Mutating a nanobody against a DUF551 protein

The target was a DUF551 domain-containing protein from Gammaproteobacteria, or possibly one domain of it: MNWIEIKEKYPEQWLLVEADKAHTTPSKRRHLDRISVLEQCSDGSSAFKSYREILNVFPDREYYYVHTS

The binder began as this nanobody: DVQLQESGGGLVQAGGSLRLSCAASGSIDNFFILGWWRQAPGKEREFVARIFKDGVIHLADSVKGRFTISIDSAENTLALQMNRLKPEDTAVYYCFAFRGQFYWGQGTQVTVSS

Residues are numbered sequentially along each chain, without an antibody scheme. Nothing here was measured: the structures were modelled, and every effect on binding was a computed verdict on the predicted interface.

On the target, the site combined a hydrophobic patch (Leu16, Leu38, Ile54, Val57 and Phe58) with charged neighbours such as Glu18, Asp20, Glu39 and Arg61. The nanobody's CDR3 loop and framework covered much of the patch, CDR1 lay against target Leu38 and Glu39, and CDR2 faced the polar side. Each step mutated the parent sequence, meaning the best design so far.

The first step combined p.Arg50His in CDR2 with p.Phe102Ile in CDR3. The arginine had formed a salt bridge with target Glu18 and a hydrogen bond with Tyr63, while the phenylalanine had covered target Glu53, Ile54, Val57 and Phe58. Predicted affinity fell, and the nanobody could not be placed reliably. Losing either the charge pair or the broad ring could have been responsible.

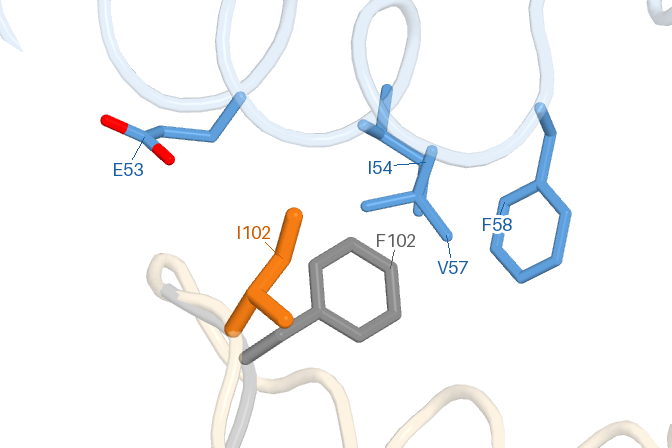
The p.Phe102Ile mutation, old side chain in gray and new in orange, with target Glu53, Ile54, Val57 and Phe58 in blue. Only one of the repeated predictions is pictured each time, with dashes for its possible hydrogen bonds; the text counts only contacts that most of the models share.

Next came p.Phe32Leu in CDR1 and p.Phe98Leu in CDR3. The first ring had rested on target Leu38 and Glu39, the second on target Leu16 and Ile54. This variant was inferior by the score, and its binding geometry was uncertain. Leucine may have filled too little space at one position or both.

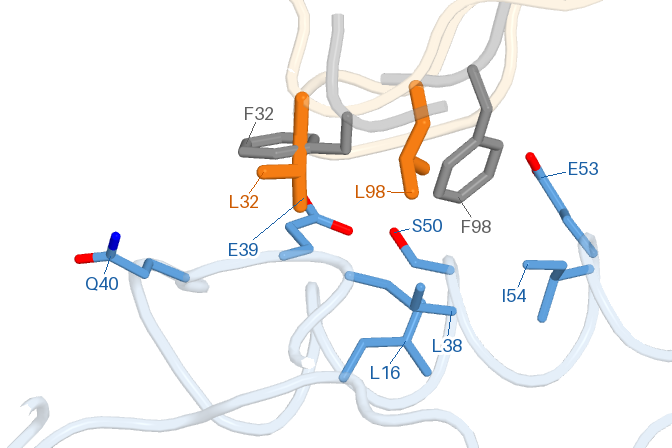
Mutations p.Phe98Leu and p.Phe32Leu among target Leu16, Leu38, Glu39 and Ile54.

The third step paired p.Phe52Leu in CDR2 with p.Gly100Asp in CDR3. The phenylalanine had contacted target Glu18, Ser36 and Leu38, and the glycine had grazed target Glu39, Ser50 and Glu53. Predicted affinity rose, making this the parent sequence. The leucine kept only target Leu38, the aspartate stayed peripheral, and binder Ile33 reached target Ile54. A smaller residue at 52 may have let the nanobody settle differently, although neither mutation was tested alone.

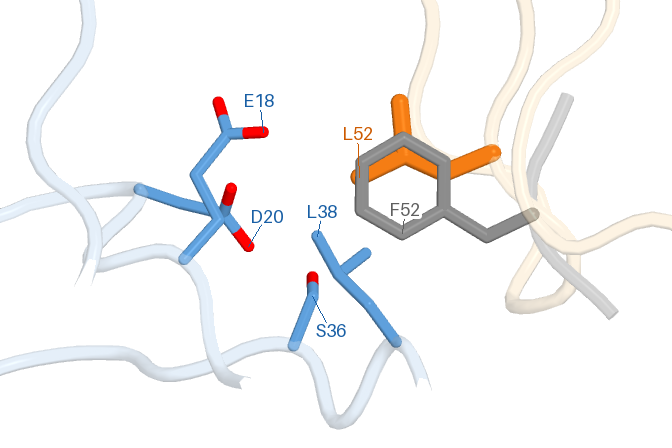
The p.Phe52Leu mutation beside target Glu18, Asp20, Ser36 and Leu38.

The fourth step introduced p.Phe32Val, beside target Leu38 and Glu39, and p.Phe96Asp, where a CDR3 ring had met target Phe58. Predicted affinity was far lower, and no dependable complex emerged. Burying a carboxylate against a hydrophobic ring is costly, which made the aspartate a plausible cause, though the valine could have contributed.

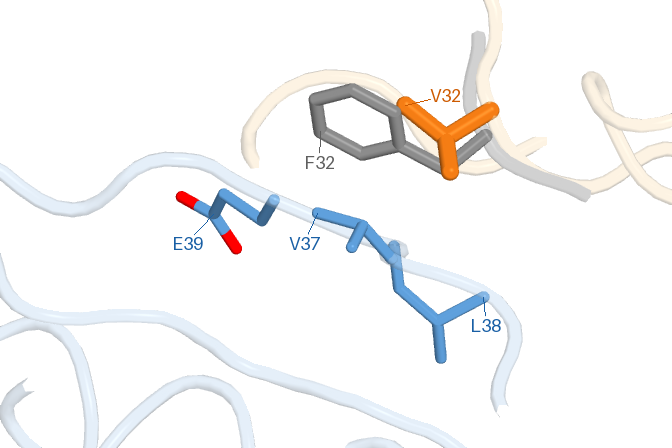
The p.Phe32Val mutation, with the variant laid onto the earlier design's pose, near target Val37, Leu38 and Glu39.

Then p.Phe32Trp alone enlarged the ring lying on target Leu38 and Glu39. It was predicted to be harmless but brought no gain, so the parent sequence stayed. Tryptophan additionally reached target Val37 and Gln40, suggesting that extra coverage there was worth little.

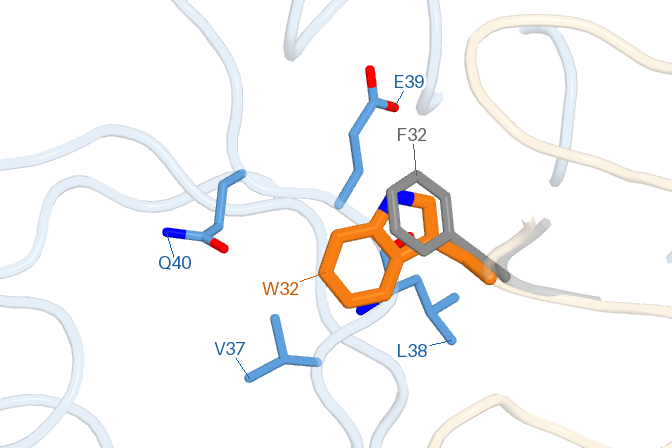
The p.Phe32Trp mutation with target Val37, Leu38, Glu39 and Gln40.

In the sixth step, p.Phe102Leu replaced the ring spanning target Glu53, Ile54, Val57 and Phe58. It was predicted to diminish binding. Leucine retained only target Val57, so hydrophobicity without the ring's breadth seemed insufficient for this helix and the adjoining loop.

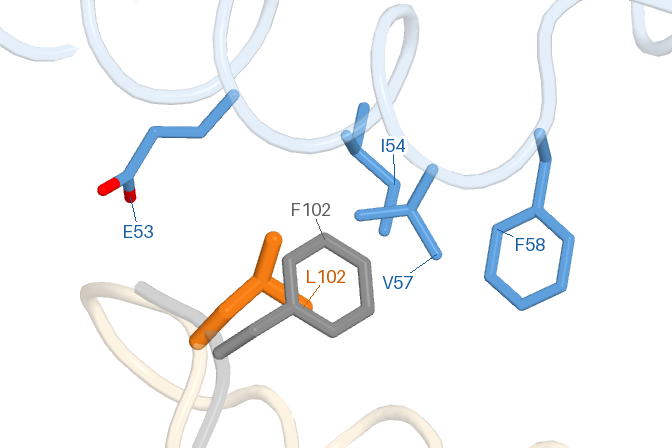
The p.Phe102Leu mutation against target Glu53, Ile54, Val57 and Phe58.

The seventh step joined p.Phe32Leu, at the contact with target Leu38 and Glu39, to p.Asp54Thr in CDR2. The aspartate had hydrogen bonded to target Ser36 while sitting near the similarly charged Asp20. Predicted affinity fell. The leucine touched only target Glu39, the threonine merely brushed target Val37, and binder Phe98 lost target Leu16. The lost bond and packing may have outweighed any relief from repulsion.

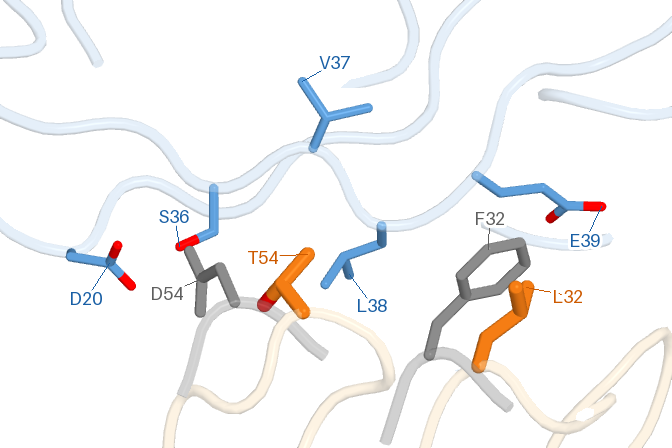
Mutations p.Phe32Leu and p.Asp54Thr near target Asp20, Ser36, Val37, Leu38 and Glu39.

With p.Phe98Trp, the eighth step changed a ring that now lay against target Leu16, Ser50 and Ile54. Predicted affinity rose sharply, and the variant became the parent sequence. Tryptophan kept those partners, added target Glu53 and hydrogen bonded to the backbone of target Leu38. Its larger ring probably filled the space between strand and helix better, while supplying an NH donor that phenylalanine lacks.

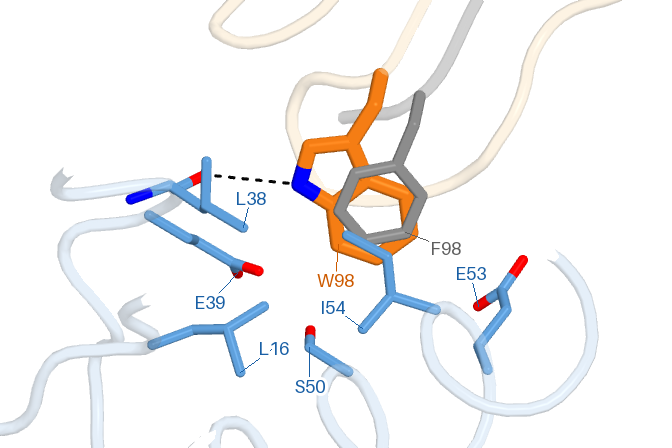
The p.Phe98Trp mutation among target Leu16, Leu38, Ser50, Glu53 and Ile54.

The ninth step made p.Val56Asn and p.His58Asp in CDR2. The valine had leaned on target Asp20, and the histidine had packed against and hydrogen bonded to target Arg61. The pair was predicted to be harmful. Asparagine formed a hydrogen bond with target Asp20 and aspartate a salt bridge with target Arg61, but binder Arg50 lost its bond to target Tyr63. The new pairings may have disturbed the existing polar network.

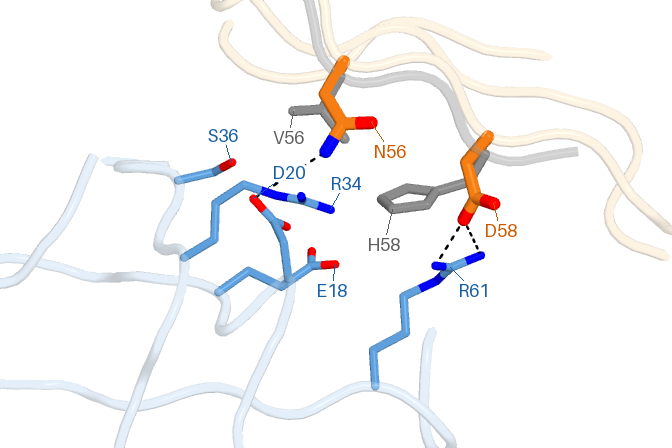
Mutations p.His58Asp and p.Val56Asn with target Glu18, Asp20, Ser36 and Arg61.

Next, p.Asp100Arg reversed a charge that had only skimmed target Glu39, Ser50 and Glu53. Predicted affinity was essentially unchanged, and the mutation was not kept. Arginine settled against target Glu39 without a salt bridge, suggesting that charge mattered little at this edge.

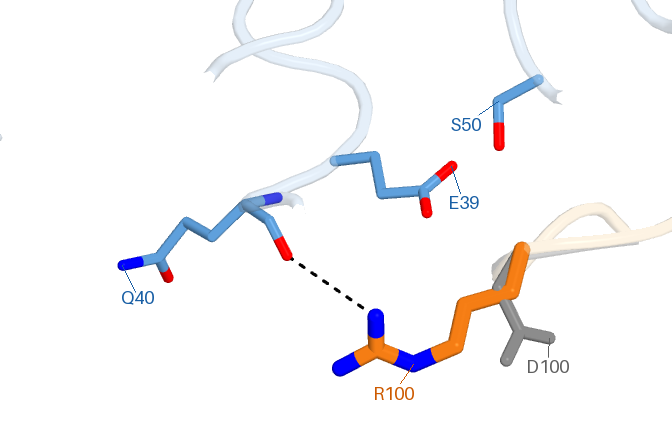
The p.Asp100Arg mutation near target Glu39, Gln40 and Ser50.

The eleventh step, p.Val56Gln, replaced the valine resting on target Asp20. The result was inferior by the score, even though glutamine kept that contact and hydrogen bonded to target Asp20 and Ser36. The contacts did not explain this, though such bonds may fail to repay the cost of shedding water and fixing a flexible side chain.

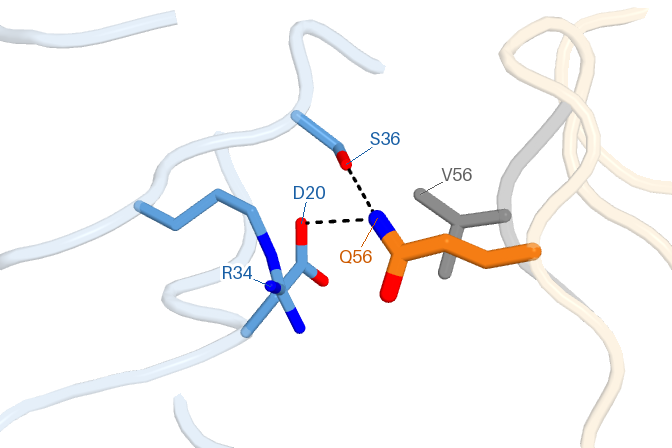
The p.Val56Gln mutation beside target Asp20, Arg34 and Ser36.

In CDR1, p.Ile33Arg then changed a residue packed against target Leu38. Predicted affinity fell steeply, leaving no trustworthy arrangement of the two proteins. A long, charged side chain probably fitted poorly against the hydrophobic patch.

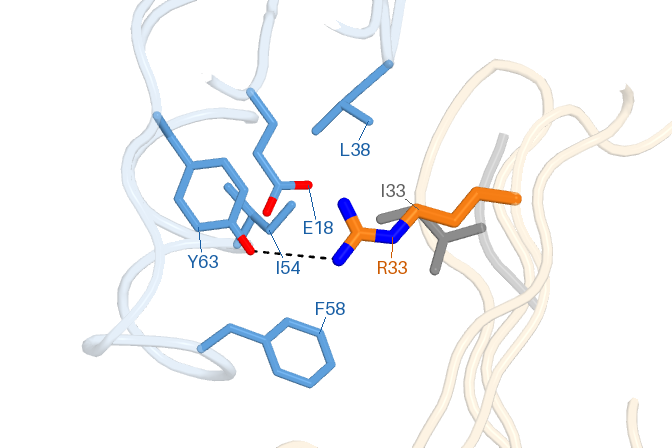
The p.Ile33Arg mutation among target Glu18, Leu38, Ile54, Phe58 and Tyr63.

The thirteenth step, p.Phe102Arg, returned to the ring over target Glu53, Ile54, Val57 and Phe58. Predicted affinity was lower. Arginine hydrogen bonded to the backbone of target Glu53 but packed only against Val57, and binder Trp98 lost its bond to target Leu38. As with leucine, reduced coverage seemed the likely cost.

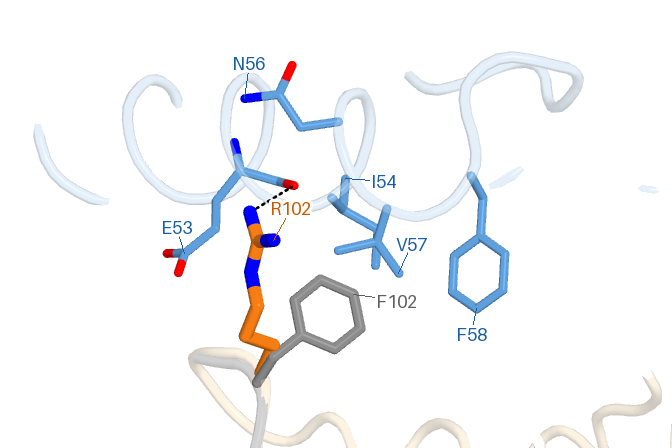
The p.Phe102Arg mutation with target Glu53, Ile54, Asn56, Val57 and Phe58.

The fourteenth step combined p.Phe32Ala with p.His58Asn. The phenylalanine had touched target Leu38 and Glu39, and the histidine had bonded to target Arg61. Together the mutations were predicted to boost binding, and both entered the parent sequence. Alanine still touched target Leu38, and asparagine preserved the packing and hydrogen bond with target Arg61. However, target Leu38 lost its contact with binder Leu52 and its bond to binder Trp98. The contacts left the gain unexplained, and neither mutation could be credited alone.

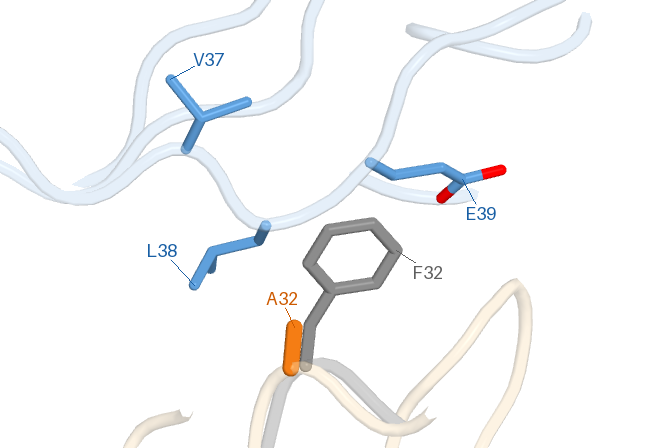
The p.Phe32Ala mutation beside target Val37, Leu38 and Glu39.

Then came p.Arg50Asn and p.Phe102Thr. The arginine had engaged target Glu18, Phe58, Arg61 and Tyr63, and the phenylalanine had still covered target Glu53, Ile54, Val57 and Phe58. The variant was far inferior by the score and had no reliable placement. Both short, polar replacements probably fell short of their former partners, but their effects could not be separated.

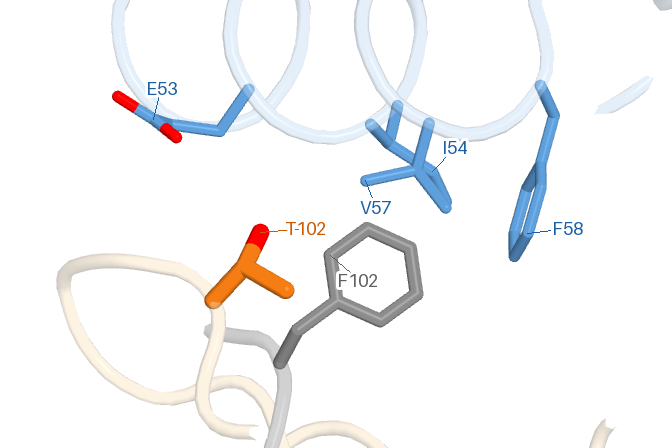
The p.Phe102Thr mutation near target Glu53, Ile54, Val57 and Phe58.

The sixteenth step made p.Arg99Met and p.Asp100Glu in CDR3. The arginine had lightly touched target Leu38 and Glu39, and the aspartate target Glu39 and Ser50. Predicted affinity held about level, and the parent sequence stayed. Methionine found no consistent partner, while glutamate packed against the like-charged target Glu39. Both positions appeared too peripheral to matter much.

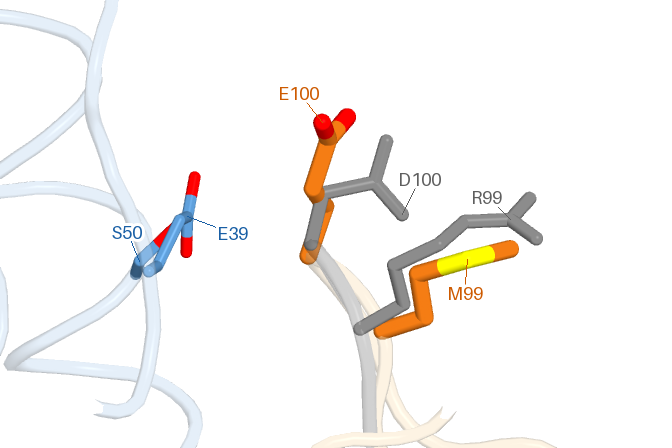
Mutations p.Asp100Glu and p.Arg99Met with target Glu39 and Ser50.

The best design came from the fourteenth step and carried p.Phe32Ala, p.Phe52Leu, p.His58Asn, p.Phe98Trp and p.Gly100Asp. Its predicted affinity was far higher than that of the starting nanobody.

Its sequence was: DVQLQESGGGLVQAGGSLRLSCAASGSIDNFAILGWWRQAPGKEREFVARILKDGVINLADSVKGRFTISIDSAENTLALQMNRLKPEDTAVYYCFAWRDQFYWGQGTQVTVSS

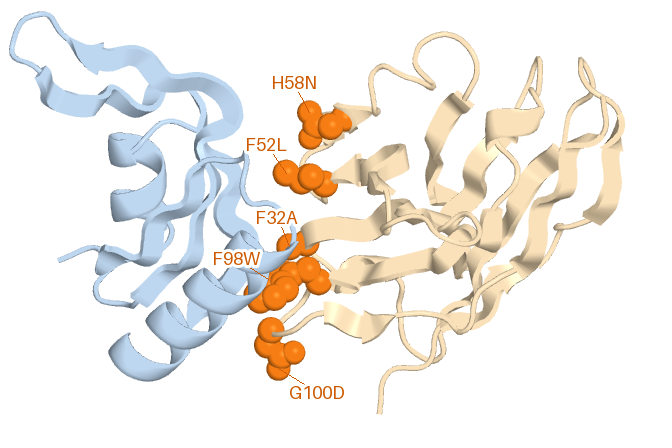
The final complex, with the target in pale blue, the binder in pale orange and the side chains that differ from the start as orange spheres.

For this target, the predictions favored broad aromatic coverage of the hydrophobic patch. The clearest cases were binder Trp98, between target Leu16 and the helix, and binder Phe102, over target Ile54, Val57 and Phe58. Binder Ile33 and Phe96 added hydrophobic contacts, as did the framework's Trp37, Phe47 and Trp104, which were never mutated. On the polar side, the favored binder kept Arg50 facing target Glu18 and Tyr63, Asp54 facing target Ser36, a compact Val56, and a neutral hydrogen bonding residue at 58 facing target Arg61. Of these, only position 56 was tested alone.

The predictions also accepted smaller residues at binder positions 32 and 52, as alanine and leucine within paired mutations, and either charge at 100. They disfavored removing the ring at 102, placing amides at 56, and variants that brought a charge to the hydrophobic patch through 33 or 96. An added hydrogen bond or salt bridge was, by itself, a poor guide to higher predicted affinity.